# Reading a nanobody interface on a CopC domain

The target is a CopC domain-containing protein from Caulobacterales, and the sequence shown may be one domain of it. The binding site lies mostly on strands, with some neighbouring loop residues.

Target sequence: MPIKIKTQRTGRAVLMSVGLLCASFAMAQAHTMERAVSIASNAVLQTAPETFTVSYVHPARFGSVQLRTATGETVPIRYQPPANATTTFTIPLPKLAPDSYRLTWRVIAEDGHVMTGNVTFTIARR

Starting nanobody (VHH): EVQLVESGGGVVQPGGSLRLSCVASRITVSDANMAWYRQTPGNQRDWLATILDDGTTSYADSVKGRFTVSRDNAKNTVYLQMNSLRPEDTALYYCRDQDHGYWGQGTLVTVSS

Backbone model:
């Protein structure tokens, strides 16, 4: 398994990742590495989100998504991705209990590059 | 050293089928993201299909519905089943280890009457 999985348990403010465009140009990275996410990594959320959205500058095809709890348990996701390449993927999430989660996904650029993303987030207990 | 060896190319009439094989050595195909590309003279290699290490597959629009990528982990082999072949599918076909950039030598497919 080439994908690294990290568990993140730090308490952090919820951040929207709308402005991540500039960081992707620093190296000769693939032009589809620029992305925006609806849940910032290390976010601590007070309510469970119903979806996760990731957007790319260039169209890509969805590969796979996996959601795991802090103890490594896989949480099933039912997602029917778009049939064609697109810039935005809105992934429905199951009803999530308070816990820490790691969401990992992969998309495939039009030139065949596999791009992997991950976020960790915590849903706070009351 | 990683080696990828494609085979199964040949001459086929339009509407015909071929199955390409890519035998890998020194990598385990079930632990890799493997892909098929093709190239015509004077052009860059075009991505066609990918099989991810978790078994998920994805296809370029030009081949979706006609081509199927699969693997046999016991034989350390990736396949490309090509159906409903068209003259524009004529090309040199390559297998690739997508994560490390290794290429095979290619196998030629010619679709003509």
């Amino acid at each position: 398994m080439p994908i690294k999985i990290k568990t993140q348990r730090t308490g952090r403010a919820v951040l929207m990742s709308v402005g991540l465009l500039c960081a992707s140009f620093a190296m000769a990275q693939a032009h589809t590495m620029e992305r925006a996410v609806s849940i910032a990594s290390n976010a601590v959320l007070q309510t469970a989100p119903e979806t996760f959205t990731v957007s790319y500058v260039h169209p890509a095809r969805f590969g796979s998504v996996q959601l795991r709890t802090a103890t490594g348990e896989t949480v099933p996701i039912r997602y029917q991705p778009p049939a064609n390449a697109t810039t935005t993927f809105t992934i429905p999430l199951p009803k999530l209990a308070p816990d820490s989660y790691r969401l990992t996904w992969r998309v495939i650029a039009e030139d065949g590059h596999v791009m992997t993303g991950n976020v960790t987030f915590t849903i706070a207990r009351r | 050293e990683v080696q990828l060896v494609e085979s199964g190319g040949g001459v086929v009439q339009p509407g015909g089928s071929l199955r390409l094989s890519c035998v890998a050595s020194r990598i385990t195909v079930s632990d890799a993201n493997m892909a098929w590309y093709r190239q015509t003279p004077g052009n860059q290699r075009d991505w066609l299909a990918t099989i991810l290490d978790d078994g998920t597959t994805s296809y370029a629009d030009s081949v979706k519905g006609r081509f199927t990528v699969s693997r046999d982990n016991a034989k350390n082999t990736v396949y490309l089943q090509m159906n409903s072949l068209r003259p524009e599918d004529t090309a040199l076909y390559y297998c690739r280890d997508q994560d490390h950039g290794y290429w095979g030598q290619g196998t030629l497919v010619t679709v003509s009457s």

Every structure and binding outcome here comes from computation, not experiment. Residues are numbered sequentially along each chain, not by an antibody scheme.

At the start, the binder's Asn33, Asp53 and Asp54 gather around target Arg106. Its framework Trp47 lies against target Arg61, Ile108, Asp111 and Gly112. All swaps are in the binder, and each variant is compared with the parent, the best design so far.

## Ala32Leu and Thr56Asn

Ala32 in CDR1 makes no lasting contact, while Thr56 in CDR2 rests on target Gly63. What happens with leucine and asparagine in their places?

Prediction: The modelled interface improves, and this variant becomes the parent. Leu32 still has no regular partner, Asn56 only grazes target Gly63 and Ser64, and binder Ser58 now meets target Ile108. That added packing may help, but neither swap can be credited alone.

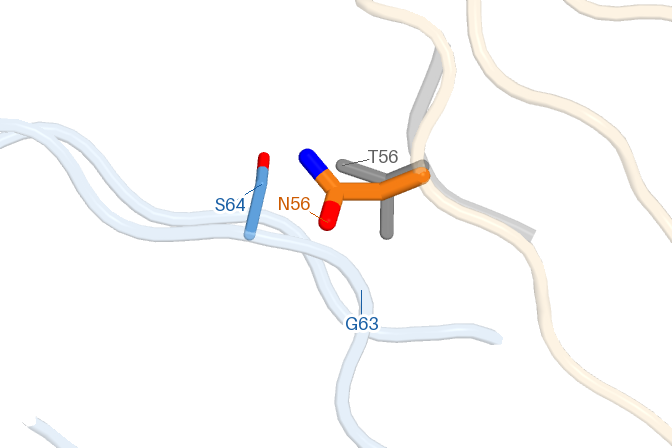
Thr56Asn beside target Gly63 and Ser64, with the old side chain gray, the new one orange and target residues blue. Each close-up shows one of several predicted models, with close polar atoms joined by dashes; some don't hold up in repeat predictions, and the text doesn't count them.

## Asn33Phe and Ser58Val

Asn33 in CDR1 hydrogen-bonds to target Arg106 and touches Val114, while Ser58 in CDR2 touches target Ile108. How do two hydrophobic replacements fare?

Prediction: The pair brings a predicted loss. Phe33 lies against target Arg106 and Val114, while Val58 meets target Arg61 and Ile108. Binder Thr50 also reaches Ile108, but Leu52 loses target Arg106 and Val114, and Asp54 its bond to target Ser64. These losses may outweigh the new packing.

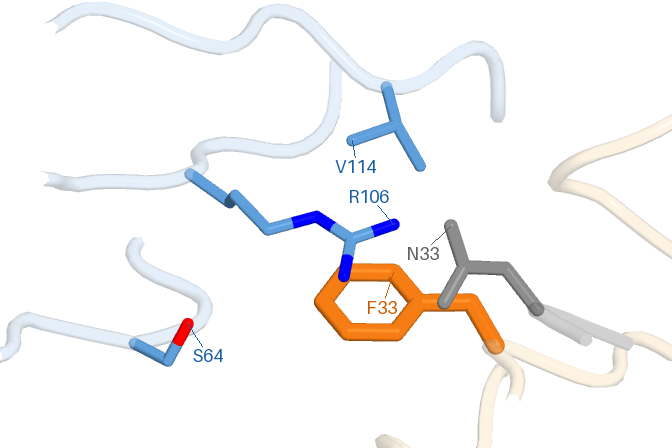
Asn33Phe with target Ser64, Arg106 and Val114.

## Asp53Trp and Gln98Glu

Asp53 in CDR2 forms a salt bridge with target Arg106, and Gln98 in CDR3 hydrogen-bonds to the backbone of target Gly112. What do tryptophan and glutamate do here?

Prediction: The variant is predicted to bind far worse, with no reliable placement on the target. Tryptophan cannot form the salt bridge and glutamate lacks glutamine's hydrogen-bond donor, so either could be responsible.

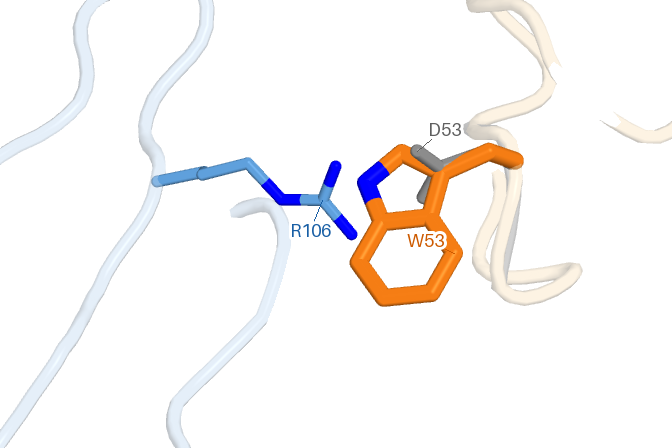
Asp53Trp near target Arg106, overlaid on the parent's pose.

## Asn33Phe

Binder Asn33 still bonds to target Arg106 and touches Val114. What does phenylalanine do by itself?

Prediction: The swap is predicted to be very harmful, leaving the binding mode uncertain. Losing the hydrogen bond may matter, though that does not explain why the same ring fares less badly alongside Val58.

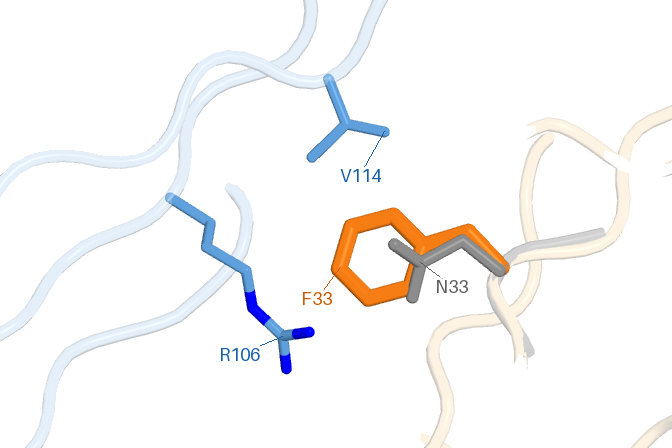
Asn33Phe near target Arg106 and Val114, overlaid on the parent's pose.

## Asn33Asp

Aspartate has nearly the shape of Asn33, which contacts target Arg106 and Val114. How does a negative charge compare with the neutral amide?

Prediction: The modelled interface deteriorates. Asp33 forms a salt bridge with target Arg106 but no longer touches Val114. Binder Asp53 and Asp54 already engage that arginine, so another acid may add too little to pay for shedding its water.

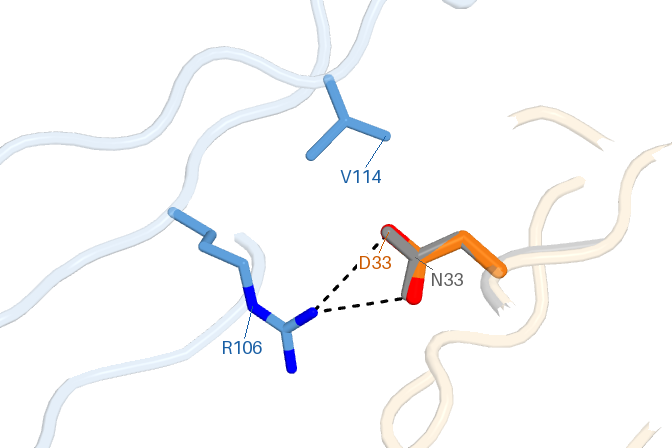
Asn33Asp with target Arg106 and Val114.

## Ser58Asp

Binder Ser58 sits against target Ile108, with Arg61 nearby. What does an acid do in this setting?

Prediction: The result is a large predicted loss. Asp58 leaves target Ile108, which binder Thr50 now touches, and leans on target Arg61 without forming a salt bridge. An unpaired charge beside a hydrophobic side chain is probably costly.

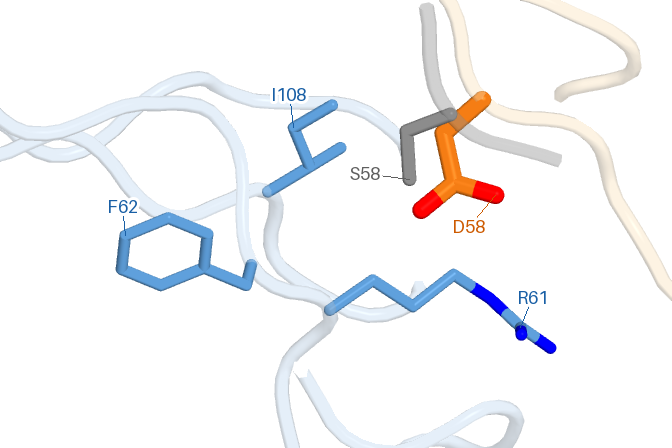
Ser58Asp with target Arg61, Phe62 and Ile108.

## Asn33Ile and Ser58Arg

Isoleucine replaces Asn33, a partner of target Arg106 and Val114, and arginine replaces Ser58, which touches target Ile108. How does this combination fare?

Prediction: It is predicted to be strongly deleterious, and no dependable complex emerges. Ile33 cannot keep the hydrogen bond, and Arg58 would bring positive charge near target Arg61. Their effects cannot be separated.

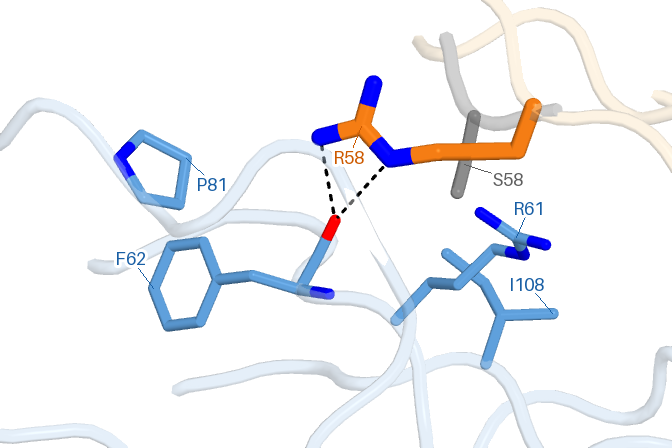
Ser58Arg with target Arg61, Phe62, Pro81 and Ile108.

## Leu52Phe and Asn56Leu

In CDR2, Leu52 nestles against target Gly63, Arg106 and Val114, while Asn56 skims target Gly63 and Ser64. What follows from a ring at 52 and a leucine at 56?

Prediction: The modelled interface deteriorates sharply, and the binder's position becomes unclear. The ring may not fit leucine's space, although Leu56 could also contribute.

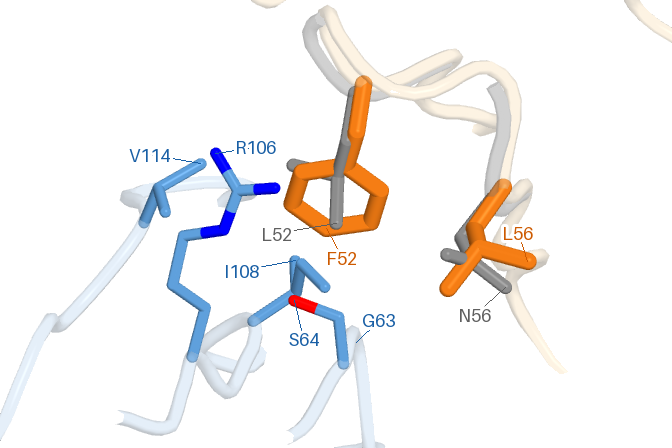
Leu52Phe and Asn56Leu near target Gly63, Ser64, Arg106 and Val114, overlaid on the parent's pose.

## Asn33Arg and Ser58Asp

Asn33 contacts target Arg106 and Val114, and Ser58 contacts target Ile108. What if the first turns positive and the second negative?

Prediction: This variant is predicted to bind much worse and has no trustworthy docking arrangement. Asp58 already carries a large penalty alone, and Arg33 may add repulsion from target Arg106.

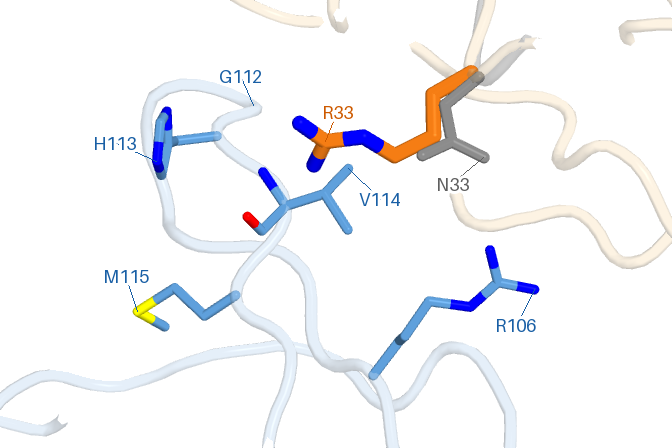
Asn33Arg near target Arg106, His113 and Val114, overlaid on the parent's pose.

## Leu52Asp

Binder Leu52 touches target Gly63, Val114 and the positively charged Arg106. How does aspartate serve among these neighbours?

Prediction: A large predicted loss follows, with no settled binding mode. The position probably needs a well-fitting nonpolar side chain more than it needs a charge to complement the arginine.

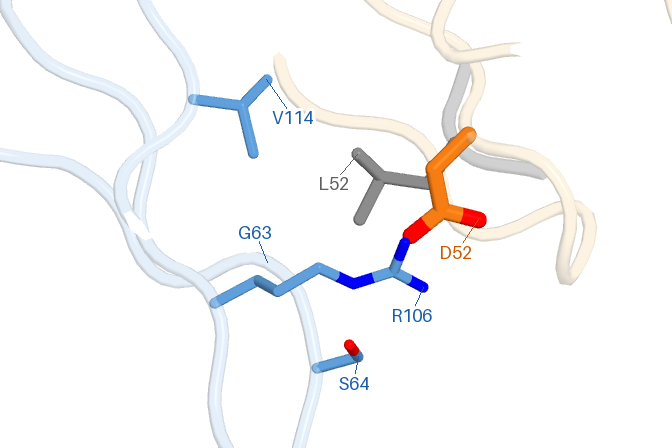
Leu52Asp near target Gly63, Ser64, Arg106 and Val114, overlaid on the parent's pose.

## Asp54Ser and Tyr59Leu

In CDR2, Asp54 hydrogen-bonds to target Ser64 and forms a salt bridge with Arg106, while Tyr59 has a backbone hydrogen bond with target Arg61. What do serine and leucine change?

Prediction: Together they are predicted to be harmful. Ser54 only brushes target Ser64, and Leu59 hardly reaches target Arg61. Binder Asn56 gains a bond to the backbone of target Gly63, apparently too little to replace the lost polar contacts.

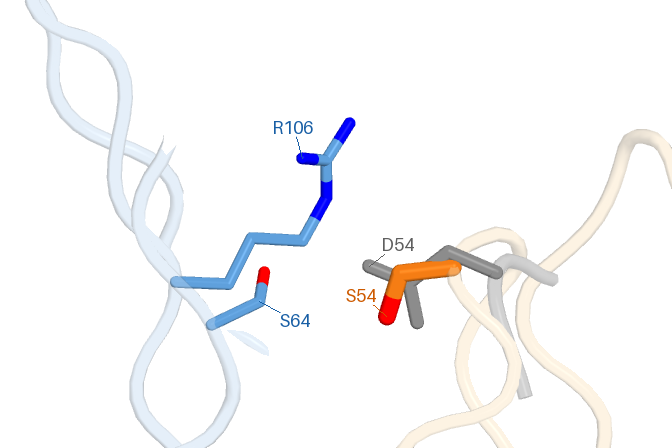
Asp54Ser with target Ser64 and Arg106.

## Asn33Phe and Asp99Asn

Asn33 contacts target Arg106 and Val114, whereas Asp99 in CDR3 has no persistent target partner. What happens when phenylalanine at 33 comes with a neutral amide at 99?

Prediction: The pair yields a predicted gain and becomes the parent. Phe33 rests against target Arg106 and Val114, while Asn99 still makes no lasting contact. Since Phe33 alone is a large predicted loss, Asn99 makes the difference in this setting, though it is not tested by itself. The contacts do not explain why; an effect on CDR3 shape is one possibility.

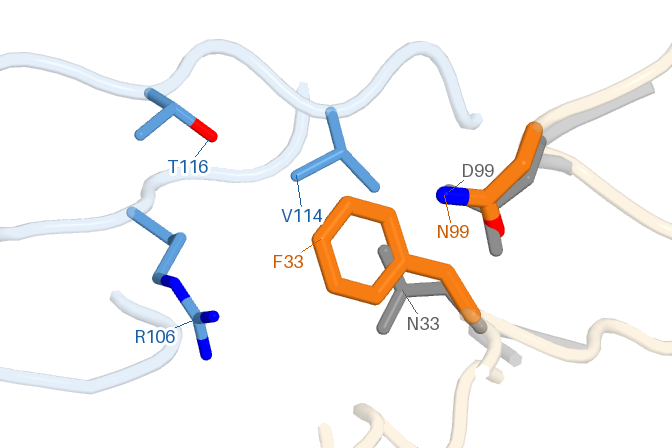
Asn33Phe and Asp99Asn with target Arg106, Val114 and Thr116.

## Ser58Tyr

In the new parent, Ser58 still touches target Ile108. What comes of placing tyrosine there?

Prediction: The swap is predicted to be highly deleterious. Tyr58 touches target Ile108 and Gly63 and bonds to the latter's backbone. However, binder Leu52 loses target Val114, and binder Asp54 and Asn56 both lose target Ser64. The bulky ring seems to make its contacts by displacing the rest of CDR2.

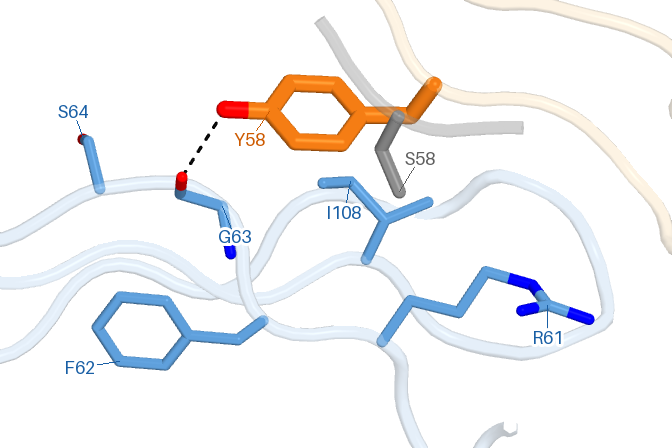
Ser58Tyr with target Arg61, Gly63, Ser64 and Ile108.

## Asp53Tyr and Asp54Glu

Both binder aspartates form salt bridges with target Arg106, and Asp54 also bonds to target Ser64. How do a phenol and a longer acid compare?

Prediction: The variant is predicted to bind worse. Tyr53 lies against target Arg106 and hydrogen-bonds to it, Glu54 keeps both of aspartate's interactions, and binder Asn56 bonds to the backbone of target Gly63. The missing charge at 53 may be the cost, though the longer acid could also matter.

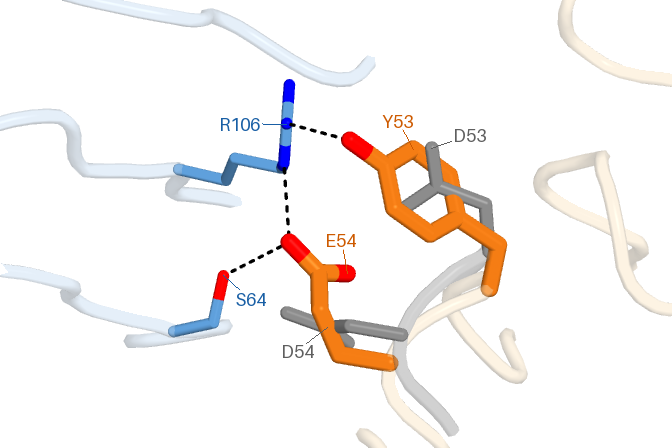
Asp53Tyr and Asp54Glu with target Ser64 and Arg106.

## Leu52Tyr

In this parent, Leu52 sits against target Gly63 and Val114. What is the effect of tyrosine?

Prediction: The modelled interface deteriorates badly, and the binder cannot be placed with confidence. Together with the Phe52 and Asp52 variants, this suggests a snug nonpolar space suited to leucine's size and shape.

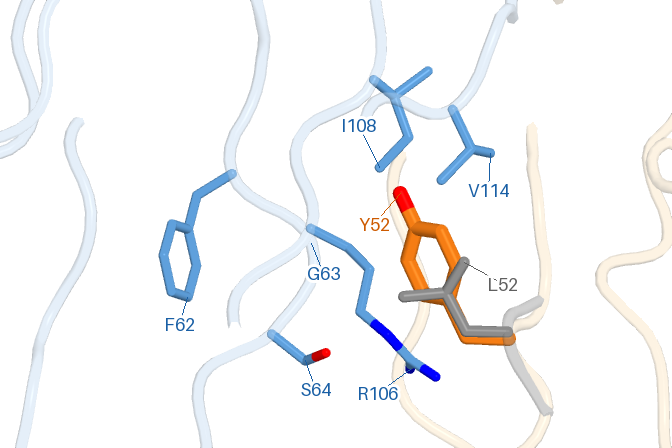
Leu52Tyr near target Gly63, Arg106, Ile108 and Val114, overlaid on the parent's pose.

## Asp54Ser and Ser58Gln

Asp54 engages target Ser64 and Arg106, and Ser58 touches target Ile108. What do a small hydroxyl at 54 and a long amide at 58 produce?

Prediction: They produce a large predicted loss. Ser54 drops out of regular contact, while Gln58 touches target Arg61 and Ile108 and bonds to the backbone of Phe62. Despite some new packing elsewhere, binder Tyr37, Leu52 and Asp53 lose their links to target Asp111, Val114 and Arg106, respectively. The binder appears to shift, and either swap could be the cause.

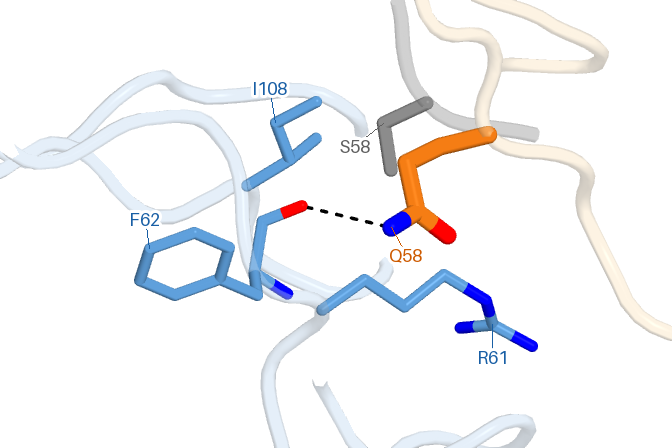
Ser58Gln with target Arg61, Phe62 and Ile108.

## Asp54Gln

Binder Asp54 offers a hydrogen bond to target Ser64 and a charge to Arg106. How does neutral glutamine compare?

Prediction: The swap is predicted to be harmful. Gln54 keeps the bond to target Ser64, and binder Asn56 gains one to the backbone of target Gly63, but the salt bridge from 54 disappears. This points to the charge as an important part of aspartate's role.

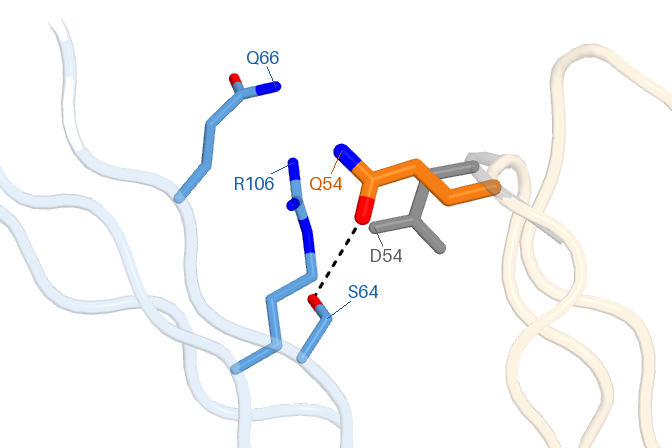
Asp54Gln with target Ser64, Gln66 and Arg106.

## Ser58Val

Binder Ser58 touches target Ile108. What does valine do there, now that the parent carries Phe33 and Asn99?

Prediction: The swap is predicted to be beneficial and is kept. Val58 contacts both target Ile108 and Arg61, with no contacts lost elsewhere. A compact nonpolar side chain probably fills this space without tyrosine's crowding or aspartate's charge. Valine also appears in the earlier losing pair with Phe33, but there it softens the predicted loss from that ring alone.

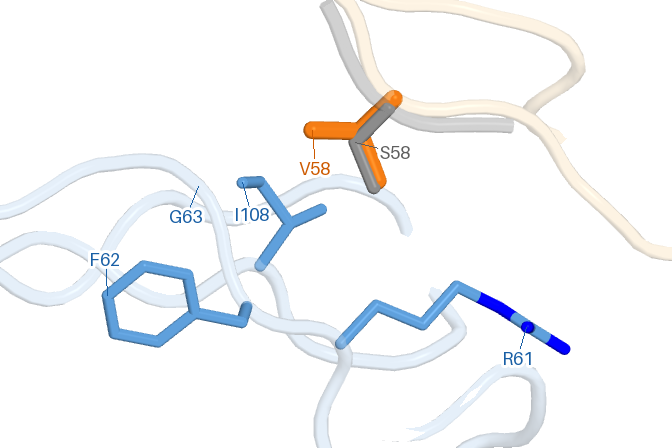
Ser58Val with target Arg61, Phe62, Gly63 and Ile108.

## What this target wants

The best design carries Ala32Leu, Asn33Phe, Thr56Asn, Ser58Val and Asp99Asn. It is predicted to bind far better than the start, with a confidently modelled interface.

Final nanobody: EVQLVESGGGVVQPGGSLRLSCVASRITVSDLFMAWYRQTPGNQRDWLATILDDGNTVYADSVKGRFTVSRDNAKNTVYLQMNSLRPEDTALYYCRDQNHGYWGQGTLVTVSS

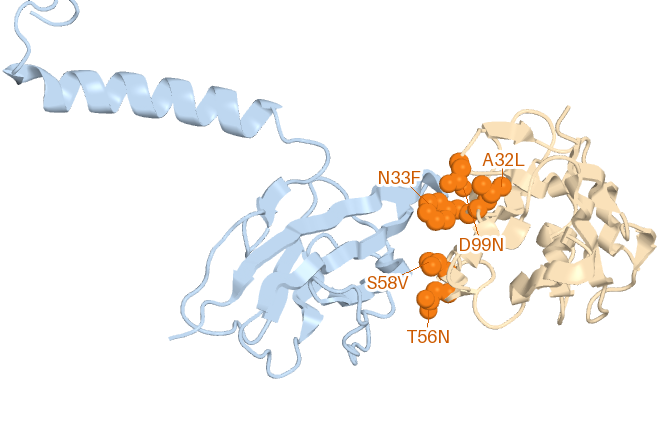
The whole final complex, with the target pale blue, the binder pale orange and side chains that differ from the start as orange spheres.

The predictions favor acids at binder positions 53 and 54, paired with target Arg106, with Asp54 also bonding to target Ser64. Beside them they favor modestly sized nonpolar side chains: Leu52 against target Gly63 and Val114, and Val58 against target Arg61 and Ile108. Phe33 covers target Arg106 and Val114, but gives a predicted gain only in company with Asn99.

The binder's framework supplies the other side of the interface, though no swap tests it. Trp47 spans target Arg61, Ile108, Asp111 and Gly112, and Asp61 pairs with target Arg61. Binder Tyr37 and Lys64, with Gln98 from CDR3, bond to the target backbone at Asp111, Ala83 and Gly112, respectively.

The predictions argue against rings or an acid at binder position 52, bulk or charge at 58, charge at 33, and removing either CDR2 acid that holds target Arg106. Above all, they favor side chains that fit while leaving their neighbours' contacts intact.